Substitutions in a nanobody directed at a DUF6916 protein

The target was a DUF6916 domain-containing protein from Pseudomonadota, possibly represented here by one domain of a longer chain. The site consisted mainly of β-strands and their adjoining loops, and the binder was a nanobody (VHH) of 123 residues.

Target sequence: MSAIPTHAELTESLGGLFTLTSQQGTAVQARLIGAPAGVPMDDDYVCYHALFELPLGVQLPQDNYRVDAPDGRAWMLFATPTRPQKNGAATLCIVIHTVKPAAQQPVESPQ

Starting nanobody: QLQLVESGGGLVQAGGSLRLSCTASGFADIMGWFRQGPGKEREFVASIFSNGRTTYYADSVKGRFTISRDNAKNTLYLQMNSLKSEDTAVYYCAAREFIAVVNLTSPGQYSYWGKGTRVTVSS

A model of the two together, with the target as the first chain:
């Protein structure tokens, strides 16, 4: 299953530098700064986020991005701008909402 | 300061394959291929980051061309399969140092260029 990252994969990559590439060919290195759990629609689903900090002075619009993890895994994911960091750095958030994996227990994201 | 030398160009029949090489005199964070066909502007073909896995392709070559690099030899490759007459061009190797943001498809974003190698695809 490689259409989306798992919550565990995101948690293991916290603090890592990902590459976000727009469909127009702009590539940006972004740091994964959070992977909090969200509220799923029901007990059959899990919801979690990937929160990326952009370099200072860089803003990216809401769009689909190719997201390359430091370990070489890659996904096409929809990202939206969210609240900037205290230092003014812009952020992008990807919301992942999916059916629970069989035989896998939920993992809570650290805050 | 970084020197780039392409090789591997030539004449090939449509449907055929060629492999281009570009030897760099040193390390570059991002390397890529551009091409300029007759009567056309120079256009982006493909790029690859230093990790050897993060790649980006122009739509016109996706599925037919494969970019790769060998960092131990400072060498960039372009495997070109299923060649078409519209692939006829001078192919240029390009490179740039790492920054946090880059437009991979813009020639002006690349600091170093080779002299090019000619590829002719005949019908």
């Amino acid at each position: 299953m490689s259409a989306i990252p798992t919550h565990a994969e995101l948690t293991e990559s916290l603090g890592g530098l990902f590459t976000l590439t727009s469909q127009q060919g702009t590539a940006v290195q972004a740091r994964l700064i959070g992977a909090p759990a969200g509220v799923p629609m029901d007990d059959d689903y899990v919801c979690y986020h990937a929160l990326f900090e952009l370099p200072l002075g860089v803003q990216l619009p809401q769009d689909n991005y190719r997201v390359d993890a430091p370990d070489g895994r890659a996904w096409m994911l929809f990202a939206t701008p969210t609240r900037p960091q205290k230092n003014g750095a812009a952020t992008l958030c990807i919301v992942i909402h999916t059916v629970k994996p069989a035989a896998q227990q939920p993992v809570e994201s650290p805050q | 300061q970084l020197q780039l030398v392409e090789s591997g160009g030539g004449l090939v029949q449509a449907g055929g394959s060629l492999r281009l090489s570009c030897t760099a005199s040193g390390f570059a964070d991002i390397m890529g291929w551009f091409r300029q066909g007759p009567g056309k502007e120079r256009e982006f073909v493909a790029s690859i980051f230093s990790n050897g896995r993060t790649t980006y392709y122009a739509d016109s070559v996706k599925g037919r061309f494969t970019i790769s690099r060998d960092n131990a030899k400072n060498t960039l490759y372009l495997q070109m399969n299923s060649l078409k007459s519209e692939d006829t061009a001078v192919y240029y190797c390009a490179a740039r140092e790492f920054i946090a943001v880059v437009n991979l498809t813009s020639p002006g974003q690349y600091s170093y260029w080779g002299k090019g190698t000619r590829v002719t695809v005949s019908s």

Numbering runs sequentially along each chain and follows no antibody scheme. In the starting complex, the binder's CDR3 loop lay along a target strand, with binder A100, V102 and L104 forming backbone-to-backbone hydrogen bonds to target Q29, A27 and G25, respectively. Binder F49, R53, T54 and Y56, in and around CDR2, supplied a second group of contacts. All structures were computed, and each change in binding reflects a model's assessment of the predicted interface rather than a measurement. Each round was compared with the incumbent, the best design up to that point.

1. V101A left predicted binding essentially unchanged. Binder V101 had rested against target V28 and V58, whereas alanine reached only V58. Binder Y56 also lost its hydrogen bond to target Q23 and its packing against target G25, and binder A100 lost its backbone bond to target Q29. The contacts did not explain why these losses were tolerated. The starting design remained the incumbent.

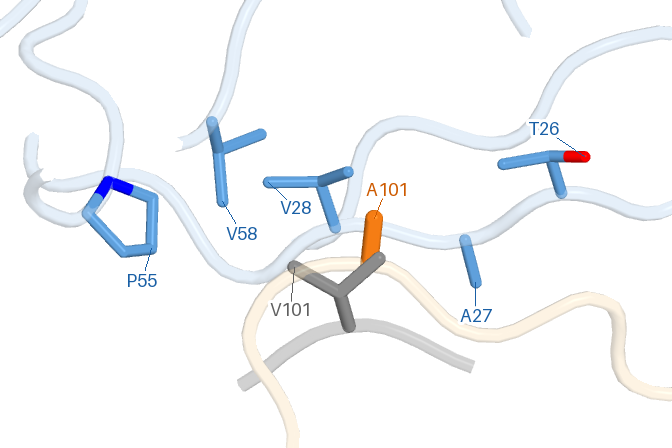
V101A is shown with the old side chain in gray, the new one in orange, and target T26, A27, V28, P55 and V58 in blue. Dashes in these pictures mark polar contacts in a single prediction; the discussion ignores those that don't recur across predictions.

2. F98N+V102L was predicted to diminish binding. In the incumbent, binder F98 lay against target Q29 and binder V102 paired with the backbone of target A27. The variant could not be placed reliably on the target and was dropped, with the effects of its two substitutions unresolved.

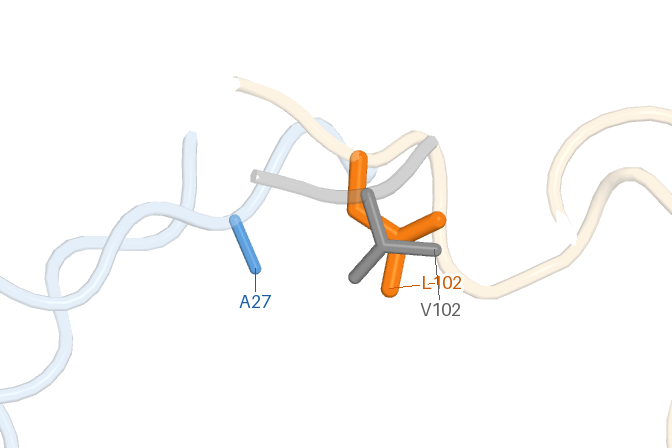
Binder substitution V102L is shown beside target A27.

3. F98T gave a predicted loss and was discarded. A short, polar side chain replaced the ring that had covered target Q29, and no dependable binding geometry emerged. This single change suggested that the broad nonpolar face of phenylalanine helped to seat the loop.

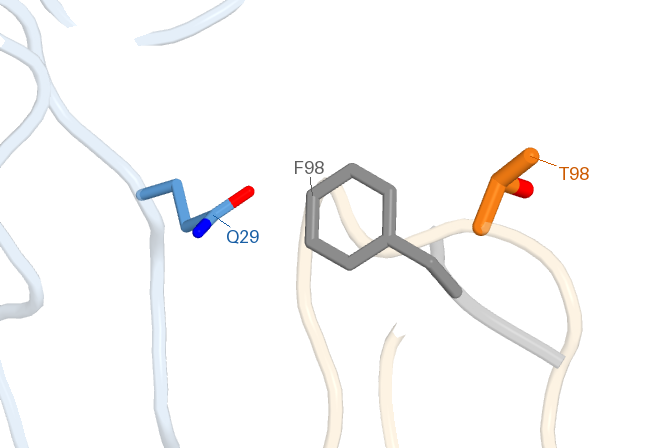
F98T is drawn with target Q29.

4. F98I+V101I was a poorer predicted binder and was not kept. The original side chains had contacted target Q29 and target V28 and V58, respectively, but the variant's placement was too uncertain to assign new contacts. Keeping both positions hydrophobic was apparently insufficient, although either substitution could have been responsible.

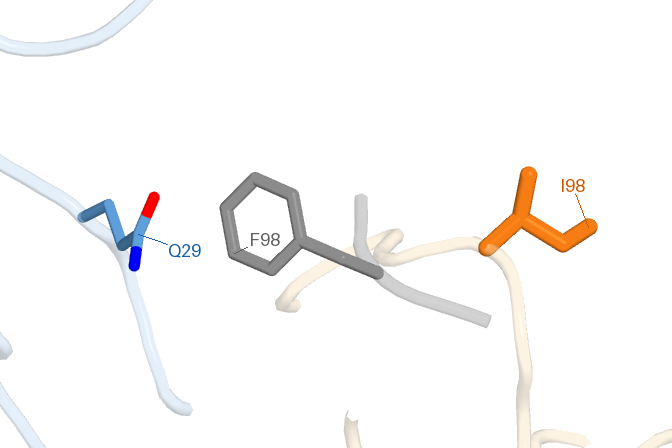
F98I appears near target Q29, with the variant superimposed on the incumbent's pose.

5. With F49R, the nanobody was expected to be a weaker binder. Binder F49 had leaned on target A27, while the arginine variant had no well-defined position on the target. A flexible, charged side chain was plausibly a poor partner for that methyl group. The incumbent stood.

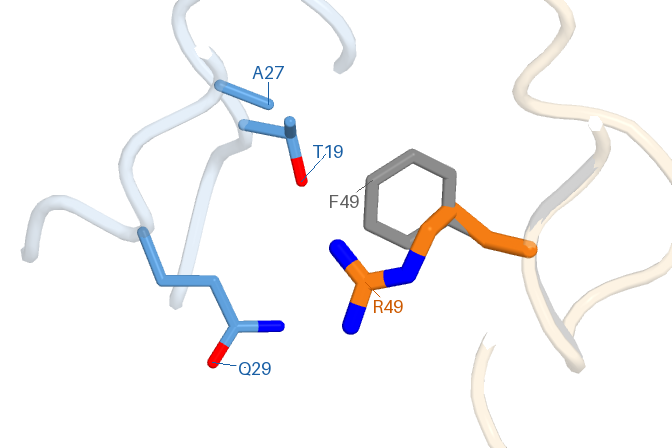
F49R is overlaid on the incumbent's pose beside target T19, A27 and Q29.

6. A100G produced a large predicted gain and became the incumbent. Glycine gave up alanine's contact with target P55, kept the backbone pairing with target Q29, and added another hydrogen bond from its backbone to that residue. Binder F98 now lay across target T19, A27 and V28 as well as Q29. Removing the methyl group may have given the loop the room or flexibility to settle against the strand.

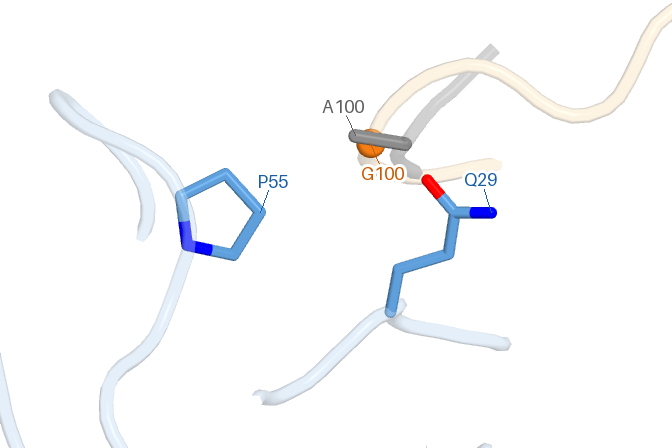
A100G is shown with target Q29 and P55.

7. F49V was predicted to diminish binding and was set aside. The phenyl ring had spanned target T19 and A27, whereas valine made no consistent contact. Binder I99 and V102 gained packing against target Q29 and A27, respectively, but binder F98 lost target T19, A27 and V28. In this background, F49 may have helped to position the F98 ring.

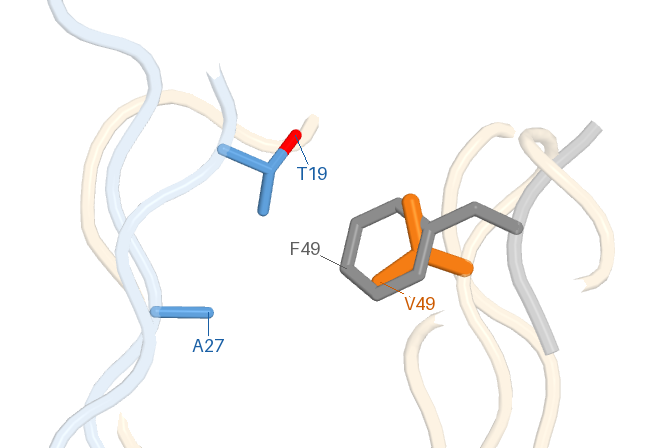
F49V is drawn alongside target T19 and A27.

8. F98V+L104S led to a large predicted loss. Binder F98 had covered four target residues, and binder L104 had rested on target G25 and A27. The variant yielded no trustworthy complex and was dropped. Removing nonpolar surface at both ends of the paired segment was a likely cause, but the two contributions could not be separated.

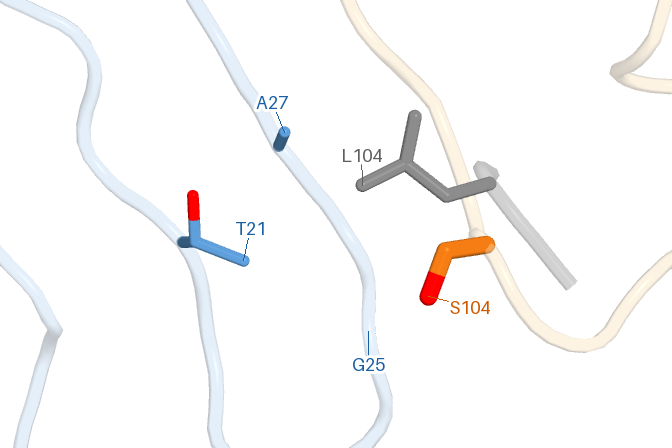
L104S appears with target T21, G25 and A27.

9. V101A, now in the presence of G100, made no appreciable difference to predicted binding. Alanine again kept target V58 and relinquished target V28, and binder G100 lost both hydrogen bonds to target Q29. The valine side chain thus seemed dispensable, though the contacts did not show what offset the missing bonds. The incumbent was retained.

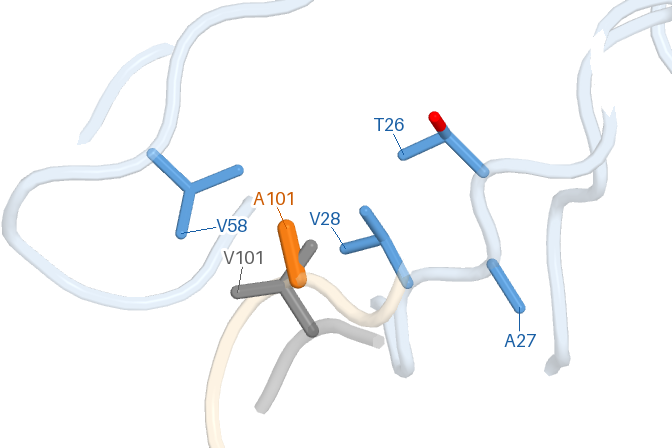
V101A is shown among target T26, A27, V28 and V58.

10. T54H+L104S was a much poorer predicted binder and was rejected. Binder T54 had touched and hydrogen-bonded to target D68, a natural pairing for a small hydroxyl-bearing residue and an acidic one. The variant's contacts could not be established. It shared L104S with round 8, which cast suspicion on the loss of leucine over target G25 and A27 without clearing the histidine.

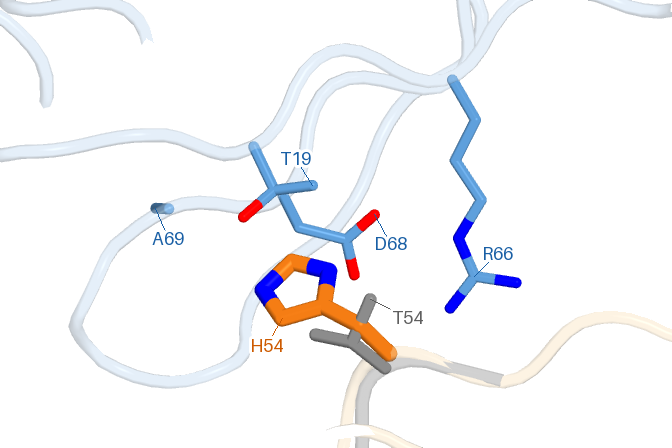
T54H is shown near target T19, R66, D68 and A69, with the variant aligned to the incumbent's pose.

11. G100L+V102I was predicted to diminish binding sharply. The two positions kept their backbone bonds to target Q29 and A27, but leucine met target P55 and lacked glycine's additional bond to Q29. Binder F98 also lost target T19, A27 and V28. Bulk at position 100 may have displaced the loop, although a contribution from V102I remained possible. Neither substitution was kept.

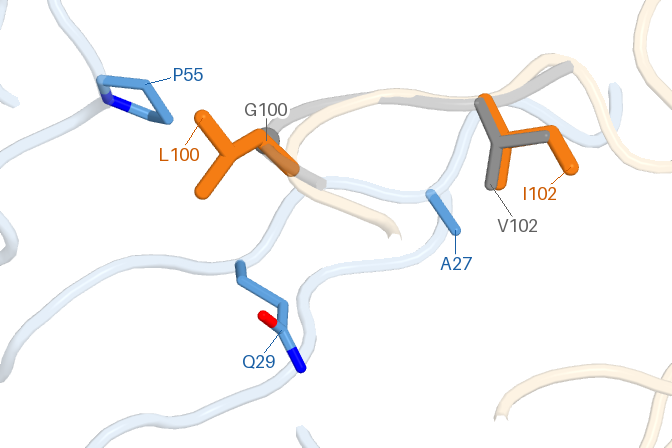
G100L+V102I is drawn with target A27, Q29 and P55.

12. L104V caused a large predicted loss and was discarded. Valine preserved the backbone bond and packing with target G25 but no longer reached target A27, and binder Y56 lost its hydrogen bond to the target G25 backbone. Since both side chains are hydrophobic, leucine's extra length or its lack of β-branching probably mattered.

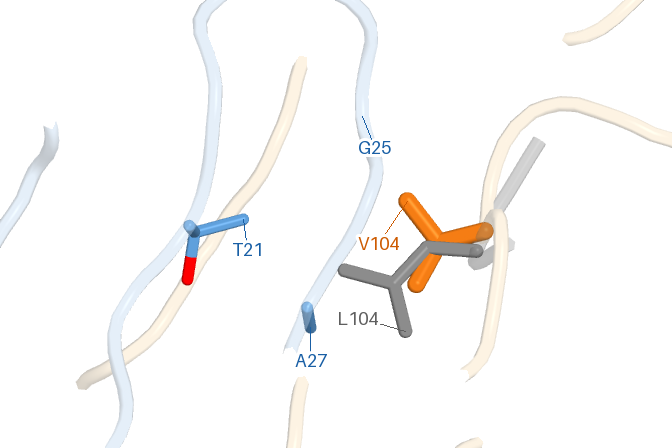
L104V is shown beside target T21, G25 and A27.

13. The G100A+G108S variant was expected to be a much weaker binder. Alanine restored the contact with target P55 and removed the additional hydrogen bond to target Q29, while binder position 108 had no regular target contact in either form. Because round 6 had isolated the reverse substitution, the returning methyl group was the likelier cause. The incumbent was unchanged.

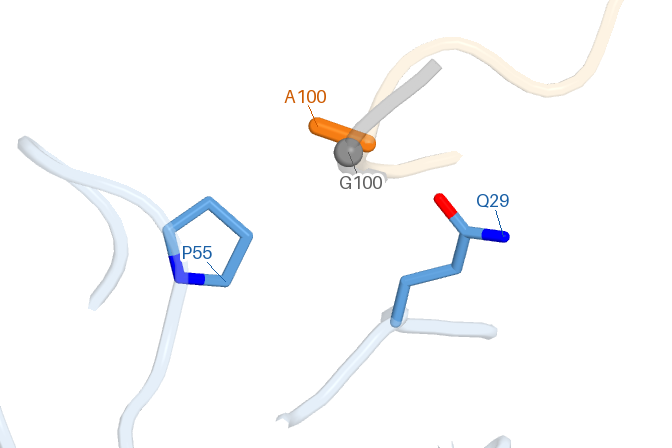
G100A appears with target Q29 and P55.

14. F98M made a poorer predicted binder and was not adopted. Methionine held target V28 and Q29 but left target T19 and A27 uncovered. Binder G100 lost both bonds to target Q29, while binder R53 gained one to the backbone of target D71. A flexible chain seemed to fit this patch less well than a flat ring.

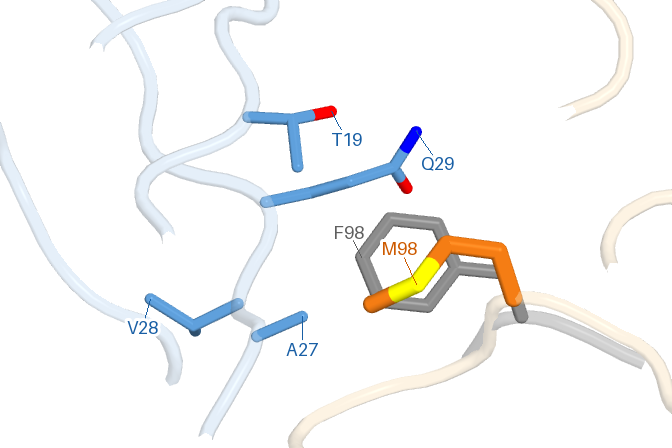
F98M is drawn with target T19, A27, V28 and Q29.

15. V101A+N103L was predicted to boost binding, and both substitutions were carried forward. Alanine only grazed target V28 and V58, where valine had packed. Leucine settled against target G25, whereas asparagine had merely skirted target Q24 to T26. Binder T54 and Y56 gained contacts with target T19 and T21, respectively, although Y56 lost its bonds to target Q23 and G25, and binder G100 lost its backbone pairing with target Q29. V101A alone had twice been neutral, which pointed to leucine's nonpolar packing, possibly in concert with the alanine.

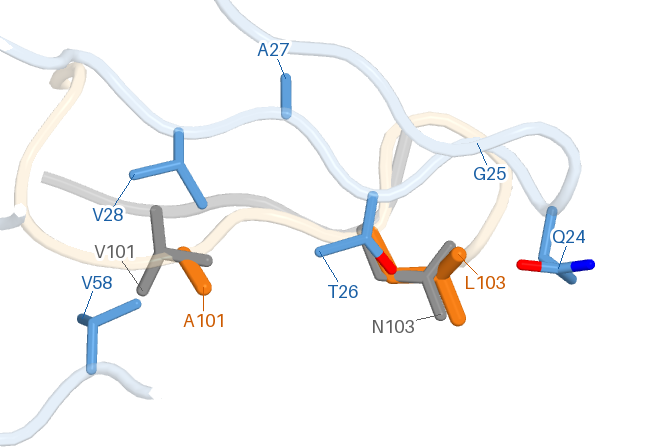
V101A+N103L is shown with target Q24, G25, T26, A27, V28 and V58.

16. F98W resulted in a predicted loss, so phenylalanine stayed. Tryptophan touched the same target residues, T19, A27, V28 and Q29, and the contacts therefore offered no explanation. The larger ring may simply have been a less exact fit.

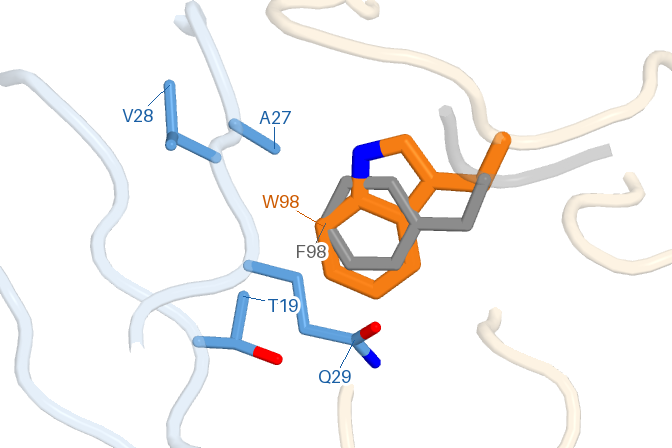
F98W appears beside target T19, A27, V28 and Q29.

17. With F98I+L103H, the design was a far poorer predicted binder and was dropped. Isoleucine retained target V28 and Q29 but missed target T19 and A27. Histidine exchanged leucine's packing against target G25 for a hydrogen bond to the backbone of target Q24. The new bond apparently did not compensate for the reduced packing, though neither substitution was tested alone.

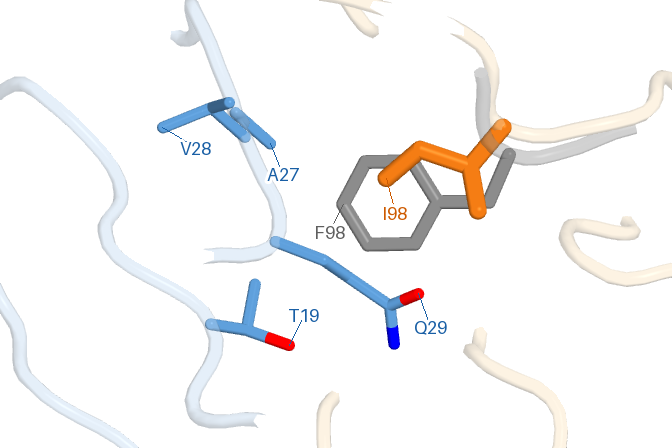
F98I is shown with target T19, A27, V28 and Q29.

18. F49V, this time alongside A101 and L103, gave a predicted gain and became the incumbent. Valine again surrendered the contacts with target T19 and A27, but binder F98 kept its coverage, unlike in round 7. Binder R53 gained hydrogen bonds to target R66 and A69, and binder Y56 regained its bond to target Q23. In exchange, binder T54 and Y56 lost packing against target D68 and T21, and binder T55 lost a bond to target R66. The smaller residue may have let CDR2 resettle once F98 no longer depended on F49.

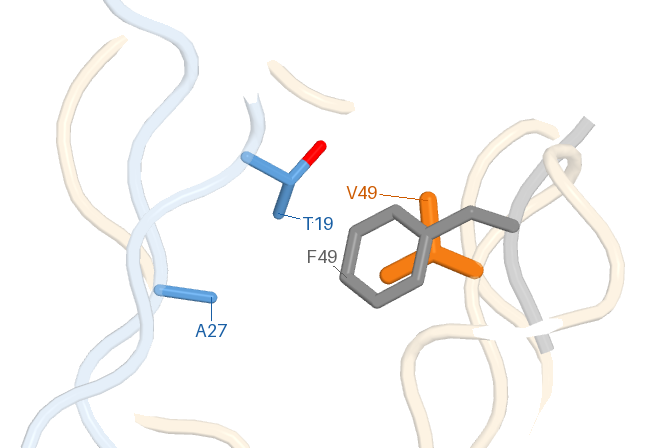
F49V is drawn near target T19 and A27.

19. G100Y was predicted to diminish binding greatly and was rejected. Glycine had only brushed target A27, V28, P55 and V58, yet the tyrosine variant could not be positioned with confidence. As with alanine and leucine, the result suggested that the loop fitted best with no side chain here.

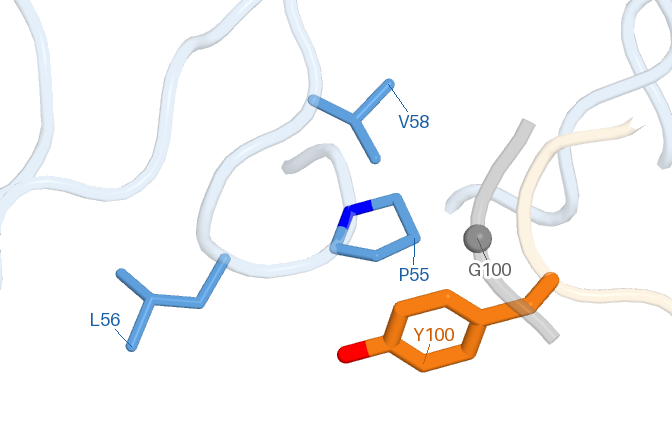
G100Y is shown with target P55, L56 and V58.

The best design overall came from round 18 and carried F49V+A100G+V101A+N103L. It was a far better predicted binder than the starting nanobody, and its interface was modelled with confidence.

Final nanobody: QLQLVESGGGLVQAGGSLRLSCTASGFADIMGWFRQGPGKEREFVASIVSNGRTTYYADSVKGRFTISRDNAKNTLYLQMNSLKSEDTAVYYCAAREFIGAVLLTSPGQYSYWGKGTRVTVSS

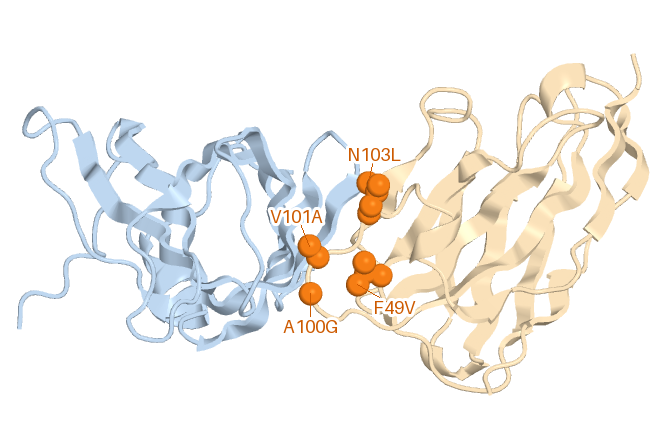
The whole final complex is shown with the target in pale blue, the binder in pale orange, and side chains that differ from the start as orange spheres.

For this target, the predictions favored a CDR3 paired with the strand, through the backbones of binder V102 and L104 to target A27 and G25, and flanked by two hydrophobic side chains. Phenylalanine at binder position 98 covered target T19, A27, V28 and Q29 and was preferred to threonine, methionine and tryptophan. Leucine at 104 reached target A27 where valine did not. Between these binder positions, the predictions favored glycine at 100, tolerated valine or alanine at 101, and favored leucine at 103 together with A101.

In the second group of contacts, binder R53 hydrogen-bonded to target R66 and A69, binder T54 to target D68, and binder Y56 to the backbone of target Q23 and G25, although none of these polar residues was varied alone. Valine at binder position 49 was favored only once A101 and L103 were present. The predictions argued against arginine at 49, replacing the phenyl ring at 98, shortening the side chain at 104, and adding a side chain at 100, even one that made a new contact with the target.